# Shaping a minibinder for the bleomycin resistance protein

How can one binder surface suit both oily and charged neighbors? This site on the bleomycin resistance protein mixes phenylalanines and prolines with histidines and with basic and acidic side chains, mostly in loops. A binder has to cover the nonpolar patches without stranding the polar groups.

Target sequence: MKKITPIFRIFDEDKAKEFYVDFLEFRIDWEHRYEADLPLYMQVSSGDCEIHLSGHHGDCCPGSAIRVEVEDIQSLHAKLIAKKYKHARPGLEQMEVSVIDPFGNRITFFERKDA

Starting 94-residue minibinder: GPDNPVLIAELVIIQMYDEDDEPFYLIYGPLFAYYYDDNGNLIVKQVGLVYKEVDDYSDLYDSFKEALDEIKEIAKKYSGRDLDESNVIIYIIN

Co-folded model of the target and the binder:
Amino acid sequence: MKKITPIFRIFDEDKAKEFYVDFLEFRIDWEHRYEADLPLYMQVSSGDCEIHLSGHHGDCCPGSAIRVEVEDIQSLHAKLIAKKYKHARPGLEQMEVSVIDPFGNRITFFERKDA
Amino acid sequence: GPDNPVLIAELVIIQMYDEDDEPFYLIYGPLFAYYYDDNGNLIVKQVGLVYKEVDDYSDLYDSFKEALDEIKEIAKKYSGRDLDESNVIIYIIN
């Protein structure tokens, strides 16, 4: 086994892009939708972190949570509070920053101490 | 066929927090239609979406009932039949 790609449930494409692309500065790797009335499925990423965002009923339950290791948690925290995203006010405690997307999915960014 | 879809609704209640750490609530109500086309392919369409933002907990139950009624109206317009309540899935996320 090599890599995990979490699937998060979404309900609104514009809200998802505002959070993941504009706020978190993830890139959109690809989008999949045959027609405008079909649910969106897309991959977003930052470095080695890849997340699938799905509007499909049955792909996953809403309200998932993941932890993501980062190299510089203080720099990430400063960047996020400077963006002033209206539905997130992340604090930095115990080398962790938690954010909640507009669909109830939680991402906890953390920095490990080297031994 | 497309004249005999299975309708499935979700009602998702999400507790969120604003800049002042005050709670507020989002309600999403997507409606999906499932059917097989003439070639035997399973077609899955989102045929409706209800969205509500609720600022006060005391309004949440009434807003939830309103969202459910709106989903039932969309389902009846789409299929001509009442939505089977066993096909409504409720999520509460806080």

Every structure and binding outcome here is computed, not measured. Each mutant is built from and compared with the working design, the best one so far.

## Mutant 1

Problem: On the binder's first strand, E10 forms a salt bridge with target R9 and hydrogen-bonds to target H57, while M16 rests on target I100. Are E10->Y and M16->N expected to increase affinity?

Solution: No; a large decrease is expected. The complex cannot be modelled reliably, so new contacts are unknown. Removing a charge pair and a nonpolar contact together is a plausible cause.

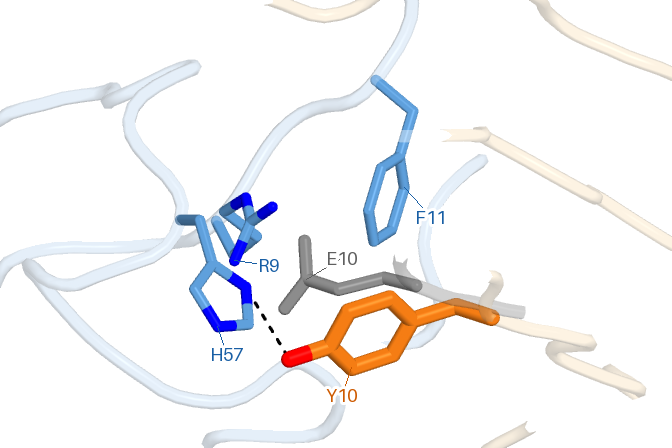
E10->Y near target R9, F11 and H57, with the old side chain gray, the new one orange and target residues blue. In every panel, a dashed line is a polar contact in that particular model; the text counts only contacts that most of the models share.

## Mutant 2

Problem: F24, on the binder's second strand, lies against target H87; V44, on the third, grazes target L38 and P39. Do F24->D and V44->E improve predicted binding?

Solution: Yes. D24 pairs with target K86 and hydrogen-bonds to target H87. E44 meets target P39 and hydrogen-bonds to the target's H56 and H57 backbone. Either set of polar contacts could explain the gain. Both swaps enter the working design.

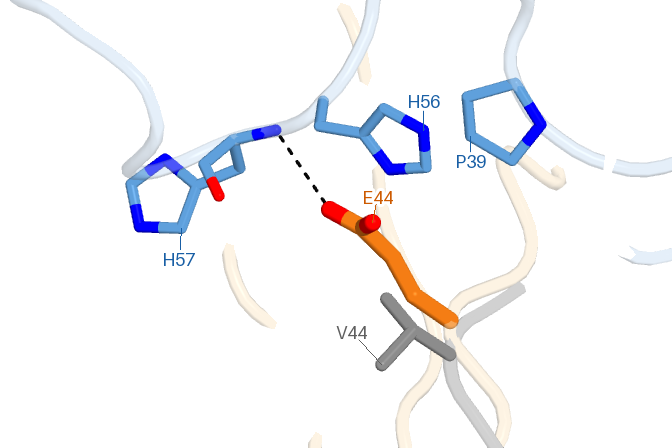
V44->E beside target P39, H56 and H57.

## Mutant 3

Problem: Binder F32 leans on target H57, and binder I43 on target Y34 and L38. With F32->N and I43->E, would the modelled binder hold on more firmly?

Solution: No, less firmly. N32 only brushes target R9 and H57, and E43 finds no steady partner. Lost nonpolar packing is the likely cost.

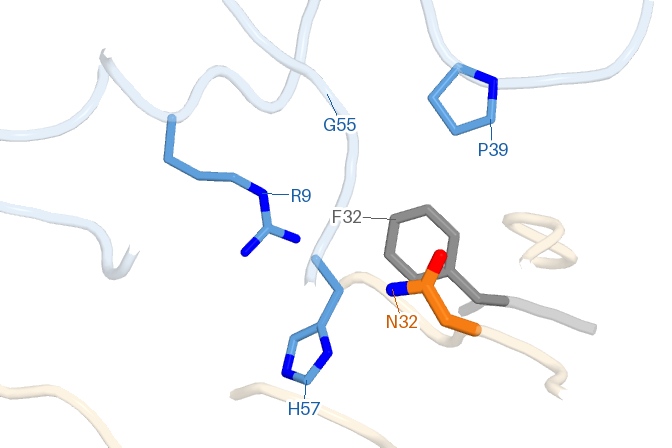
F32->N near target R9 and H57.

## Mutant 4

Problem: Binder I14 contacts target F103 and G104, binder L26 contacts target P102, and fourth-strand I93 covers target P62, G63 and G104. What happens to predicted binding with I14->A, L26->K and I93->K?

Solution: It gets much weaker, and no trustworthy bound structure emerges. Shrinking one hydrophobic side chain and charging two others probably spoils this nonpolar patch.

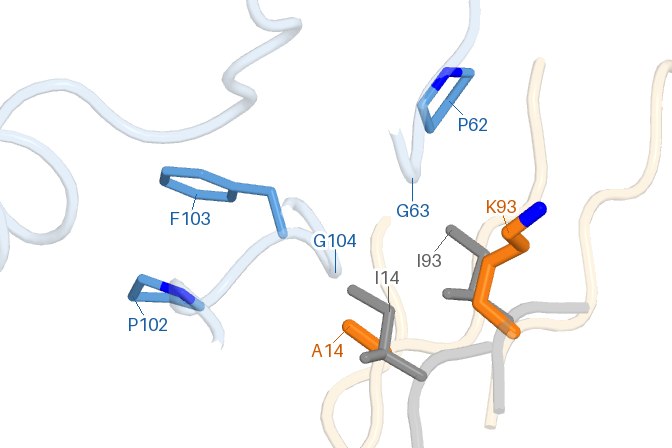
I93->K and I14->A near target P62, G63, F103 and G104.

## Mutant 5

Problem: Binder L26 touches target P102, binder Y34 touches target H57, and binder E44 hydrogen-bonds to target H56 and H57. Is the mutant with L26->M, Y34->W and E44->L predicted to bind more poorly than the working design?

Solution: Yes, more poorly. W34 and L44 still reach the target histidines, but the glutamate's hydrogen bonds vanish and M26 scarcely reaches target P102. Either loss may matter.

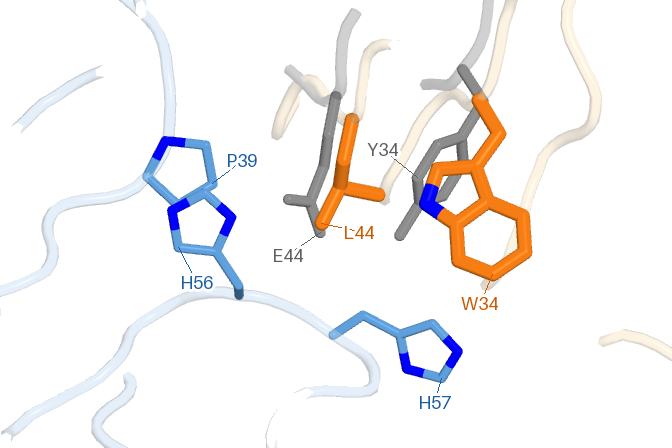
E44->L and Y34->W near target P39, H56 and H57.

## Mutant 6

Problem: Binder Y17 skims target K86 and H87, while binder E44 engages target P39, H56 and H57. Are Y17->N and E44->I expected to increase affinity?

Solution: No; a large decrease is expected. Both new side chains make only glancing contact. Binder E19 and D24 also lose their bonds to target K86, and binder M16 leaves target I100, suggesting disruption beyond the swapped positions.

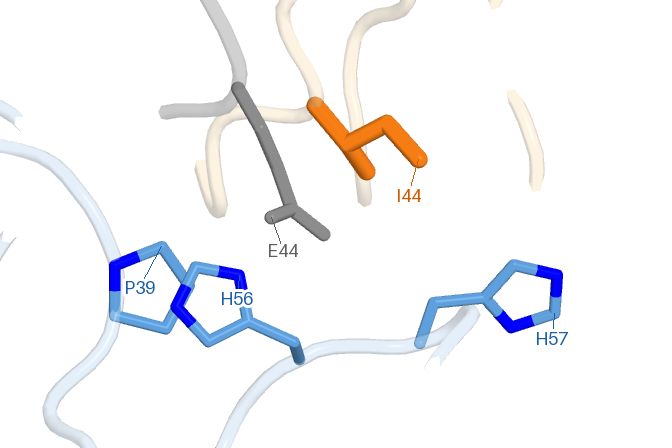
E44->I beside target P39, H56 and H57.

## Mutant 7

Problem: Binder Y34 rests against target H57, whose backbone hydrogen-bonds to binder E44. Do Y34->K and E44->K improve predicted binding?

Solution: No, they are roughly neutral, and the working design stands. K34 has no steady contact, but K44 keeps a backbone bond to target H57. Position 44 apparently does not require a negative charge.

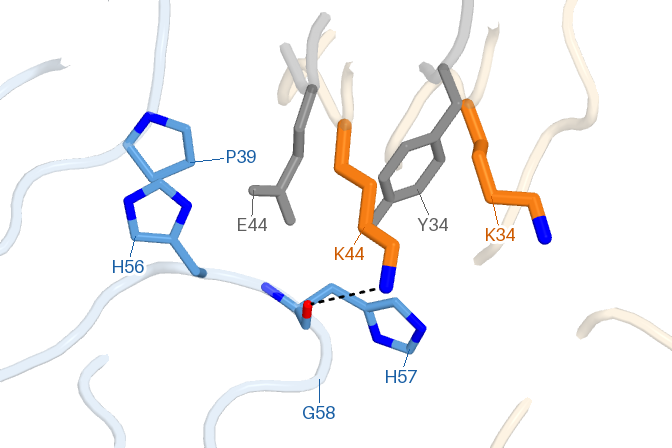
E44->K and Y34->K near target H56, H57 and G58.

## Mutant 8

Problem: Binder D24 bonds to target K86 and H87. Second-strand Y28 contacts target F11, K15 and F103 and hydrogen-bonds to the target's P102 backbone. With D24->E and Y28->W, would the modelled grip be firmer?

Solution: Yes, firmer. W28 keeps the tyrosine's contacts and adds target D12, while E24 retains only the bond to target H87. The larger ring may drive the gain, though neither swap is tested alone. Both are carried forward.

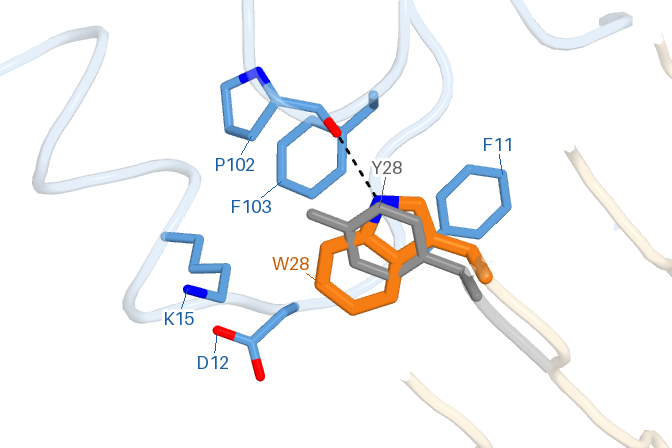
Y28->W among target F11, D12, K15, P102 and F103.

## Mutant 9

Problem: Binder F32 sits against target H57, and the binder's terminal N94 grazes target R106. What happens to predicted binding with F32->Y and N94->Q?

Solution: It is roughly unchanged. Y32 keeps its packing and adds a hydrogen bond to target R9; Q94 stays peripheral. The new bond may merely repay the cost of taking a hydroxyl out of water.

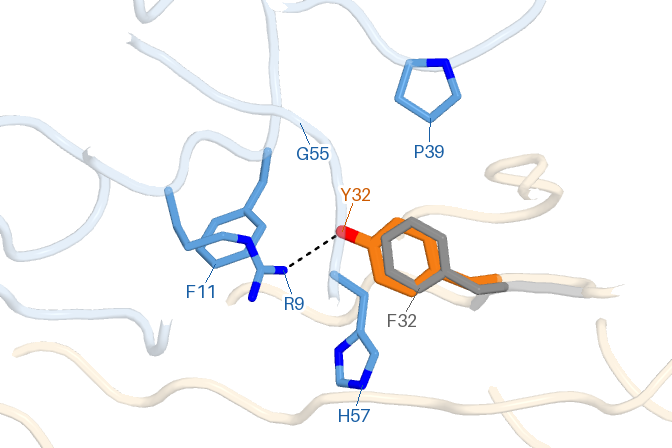
F32->Y near target R9, F11 and H57.

## Mutant 10

Problem: Binder E10 bonds to target R9 and H57, and binder E24 to target H87. Is the mutant with E10->Q and E24->N predicted to be a poorer binder?

Solution: Yes, a poorer one. Q10 hydrogen-bonds to target R9 without pairing charges, and the shorter N24 hardly reaches target H87. Both changes plausibly contribute.

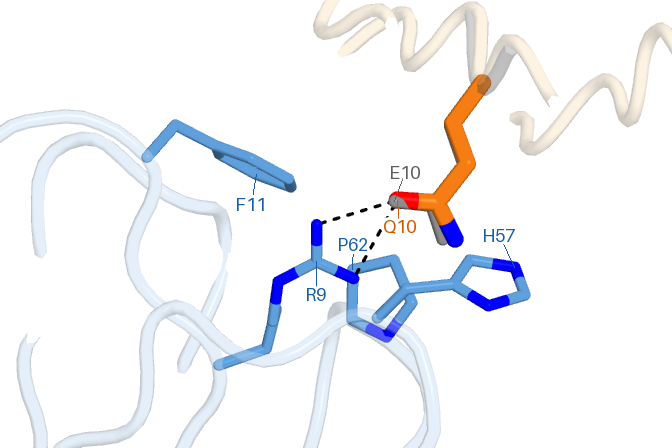
E10->Q near target R9 and H57.

## Mutant 11

Problem: Binder I14 touches target F103 and G104, binder E44 bonds to target H56 and H57, and third-strand E53 pairs with target K86. Are I14->F, E44->Q and E53->N expected to increase affinity?

Solution: No; little change is expected. F14 adds target P102 and Q44 keeps the backbone bond to target H57, but N53 loses the salt bridge. Gains and losses, here and elsewhere, may cancel.

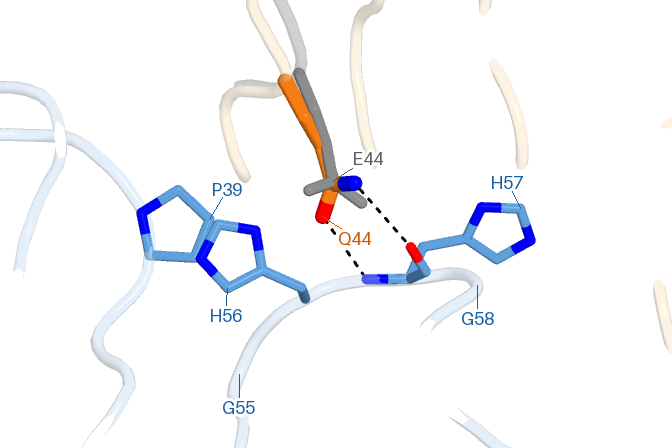
E44->Q beside target P39, H56 and H57.

## Mutant 12

Problem: Binder P30 meets target F11, binder F32 meets target H57, and binder E44 bonds to target H56 and H57. Do P30->D, F32->M and E44->F improve predicted binding?

Solution: No, the set is about neutral. D30 gains a salt bridge to target R9, while M32 and F44 lie against target H57. The new charge pair may offset the lost hydrogen bonds.

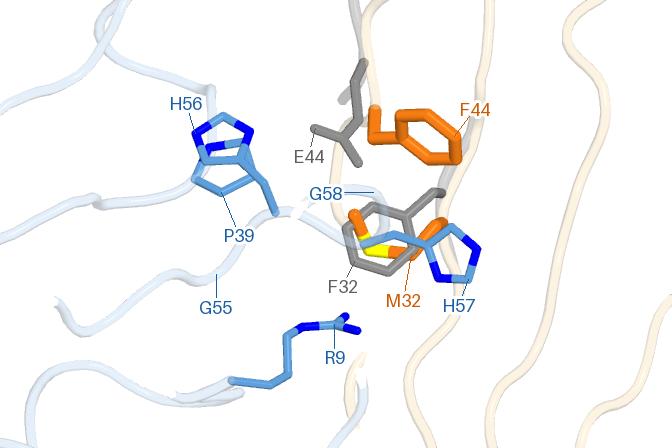
E44->F and F32->M near target R9, H56 and H57.

## Mutant 13

Problem: On the binder's second strand, E24 hydrogen-bonds to target H87, P30 touches target F11, and Y34 now just brushes target H57. With E24->F, P30->L and Y34->F, would the modelled binder hold on more firmly?

Solution: Yes, more firmly. F24, L30 and F34 settle against target H87, F11 and H57, respectively. Added nonpolar contact may help, and leucine generally suits a strand better than proline. All three join the working design, returning position 24 to its starting residue.

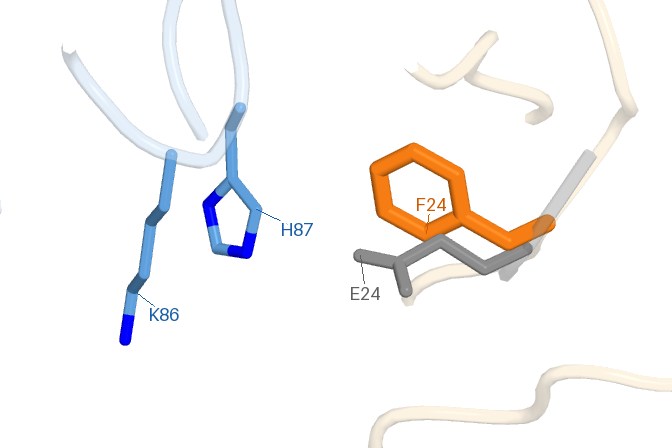
E24->F beside target K86 and H87.

## Mutant 14

Problem: Binder M16 rests on target I100; D82, in a binder loop, has no steady target contact. What happens to predicted binding with M16->L and D82->E?

Solution: Very little. L16 touches target I100 and H87, and E82 remains unengaged. Leucine seems an adequate hydrophobic stand-in for methionine.

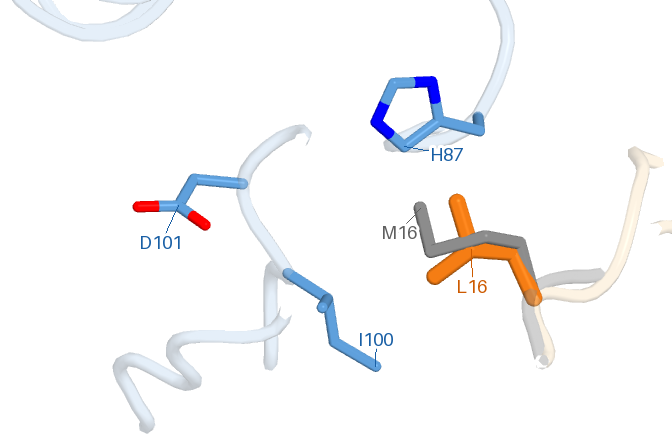
M16->L near target H87, I100 and D101.

## Mutant 15

Problem: Binder V12 contacts target F11, and binder E53 now hydrogen-bonds to target H87. Is the mutant with V12->F and E53->H predicted to be a poorer binder?

Solution: Yes, it is. F12 adds target P62, but H53 loses the hydrogen bond, and binder I8, Y91 and I93 each lose packing. The bulky ring may displace its neighbors.

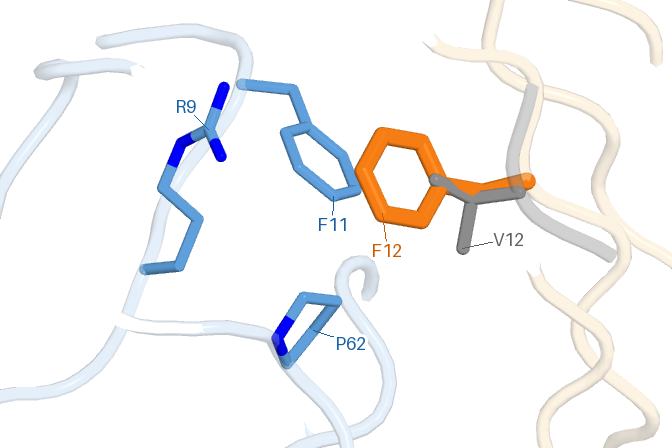
V12->F near target R9, F11 and P62.

## Mutant 16

Problem: Binder L30 touches target F11; binder K45 pairs with target D37 and leans on target L38. Are L30->V and K45->A expected to increase affinity?

Solution: No; essentially no change is expected. V30 still reaches target F11, while A45 gives up the salt bridge. That pair may contribute little, or renewed contact between binder V12 and target P62 may compensate.

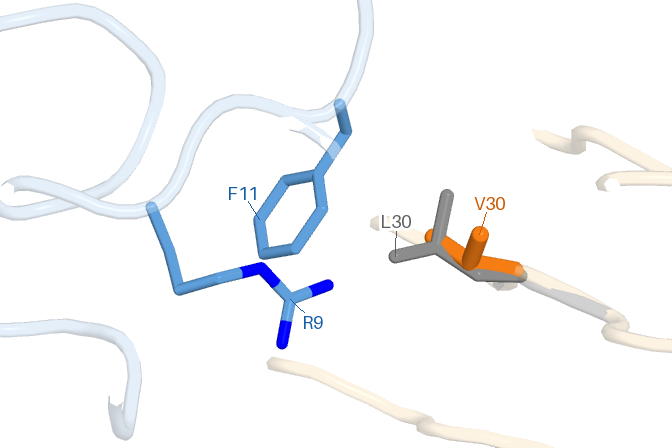
L30->V beside target R9 and F11.

## Mutant 17

Problem: Binder E10 bonds to target R9 and H57, binder L49 grazes target F11 and D12, and binder Y91 covers target C61 and P62. Do E10->N, L49->P and Y91->F improve predicted binding?

Solution: No, they make it worse. F91 preserves the packing, but N10 keeps only a hydrogen bond to target R9. The lost salt bridge is a likely cause, and P49, still marginal to the interface, may distort its strand.

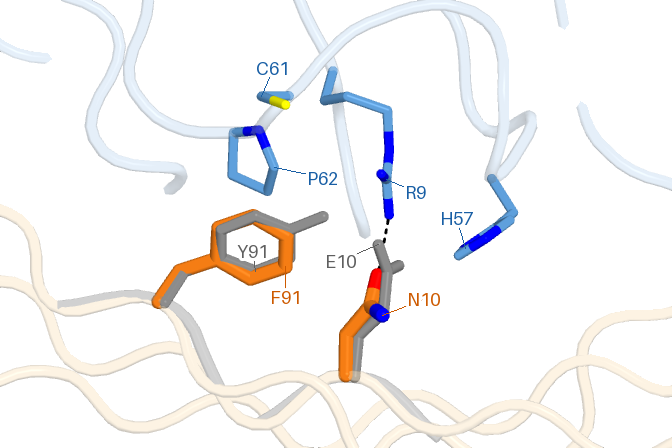
E10->N and Y91->F near target R9, H57, C61 and P62.

## Mutant 18

Problem: Binder W28 spans target F11, D12, K15 and F103, binder F32 touches target H57, and binder E44 bonds to target H56 and H57. With W28->Y, F32->N and E44->I, would the modelled grip be firmer?

Solution: No, less firm. Y28 loses target D12 and K15, and N32 and I44 only skim the surface. Thinner contact at any of these positions could be responsible.

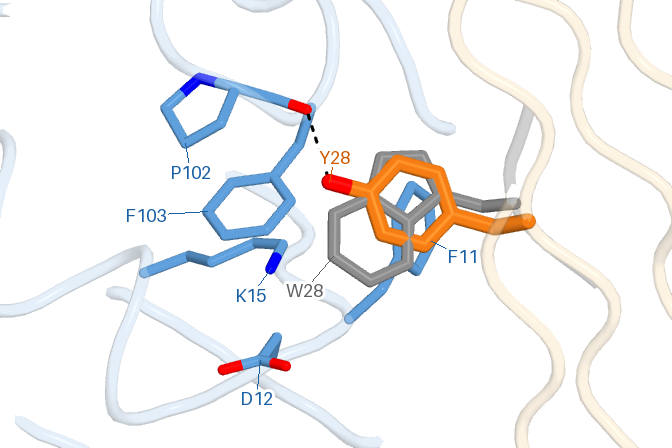
W28->Y among target F11, D12, K15, P102 and F103.

## What this target wants

Mutant 13 is the best design overall, predicted to bind far better than the start. Its net swaps are Y28->W, P30->L, Y34->F and V44->E.

Final sequence: GPDNPVLIAELVIIQMYDEDDEPFYLIWGLLFAFYYDDNGNLIEKQVGLVYKEVDDYSDLYDSFKEALDEIKEIAKKYSGRDLDESNVIIYIIN

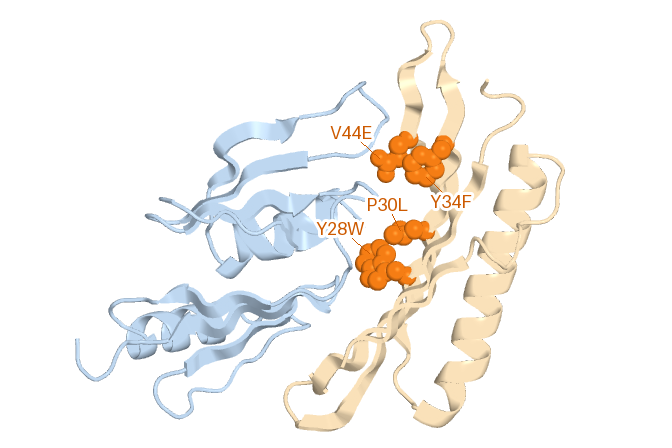
The final complex, with the target pale blue, the binder pale orange and side chains that differ from the start as orange spheres.

Because the swaps come in groups, preferences at single positions are inferred. The predictions favor a largely hydrophobic sheet face: tryptophan at binder position 28 against target F11 and F103, leucine or valine at 30, and phenylalanine at 24 and 34 beside the target histidines. Position 32 suits an aromatic residue or methionine. Nonpolar side chains at 14, 16, 26 and 93 and a ring at 91 complete the face.

Among polar contacts, the predictions favor glutamate at binder position 10, opposite target R9; every mutant replacing it fares worse. Glutamate at 44 suits target H56 and H57, although lysine, glutamine and phenylalanine appear in neutral mutants.

They disfavor combinations that put asparagine at 32, leucine or isoleucine at 44, a bulky ring at 12, or charges at the packing positions 26, 43 and 93.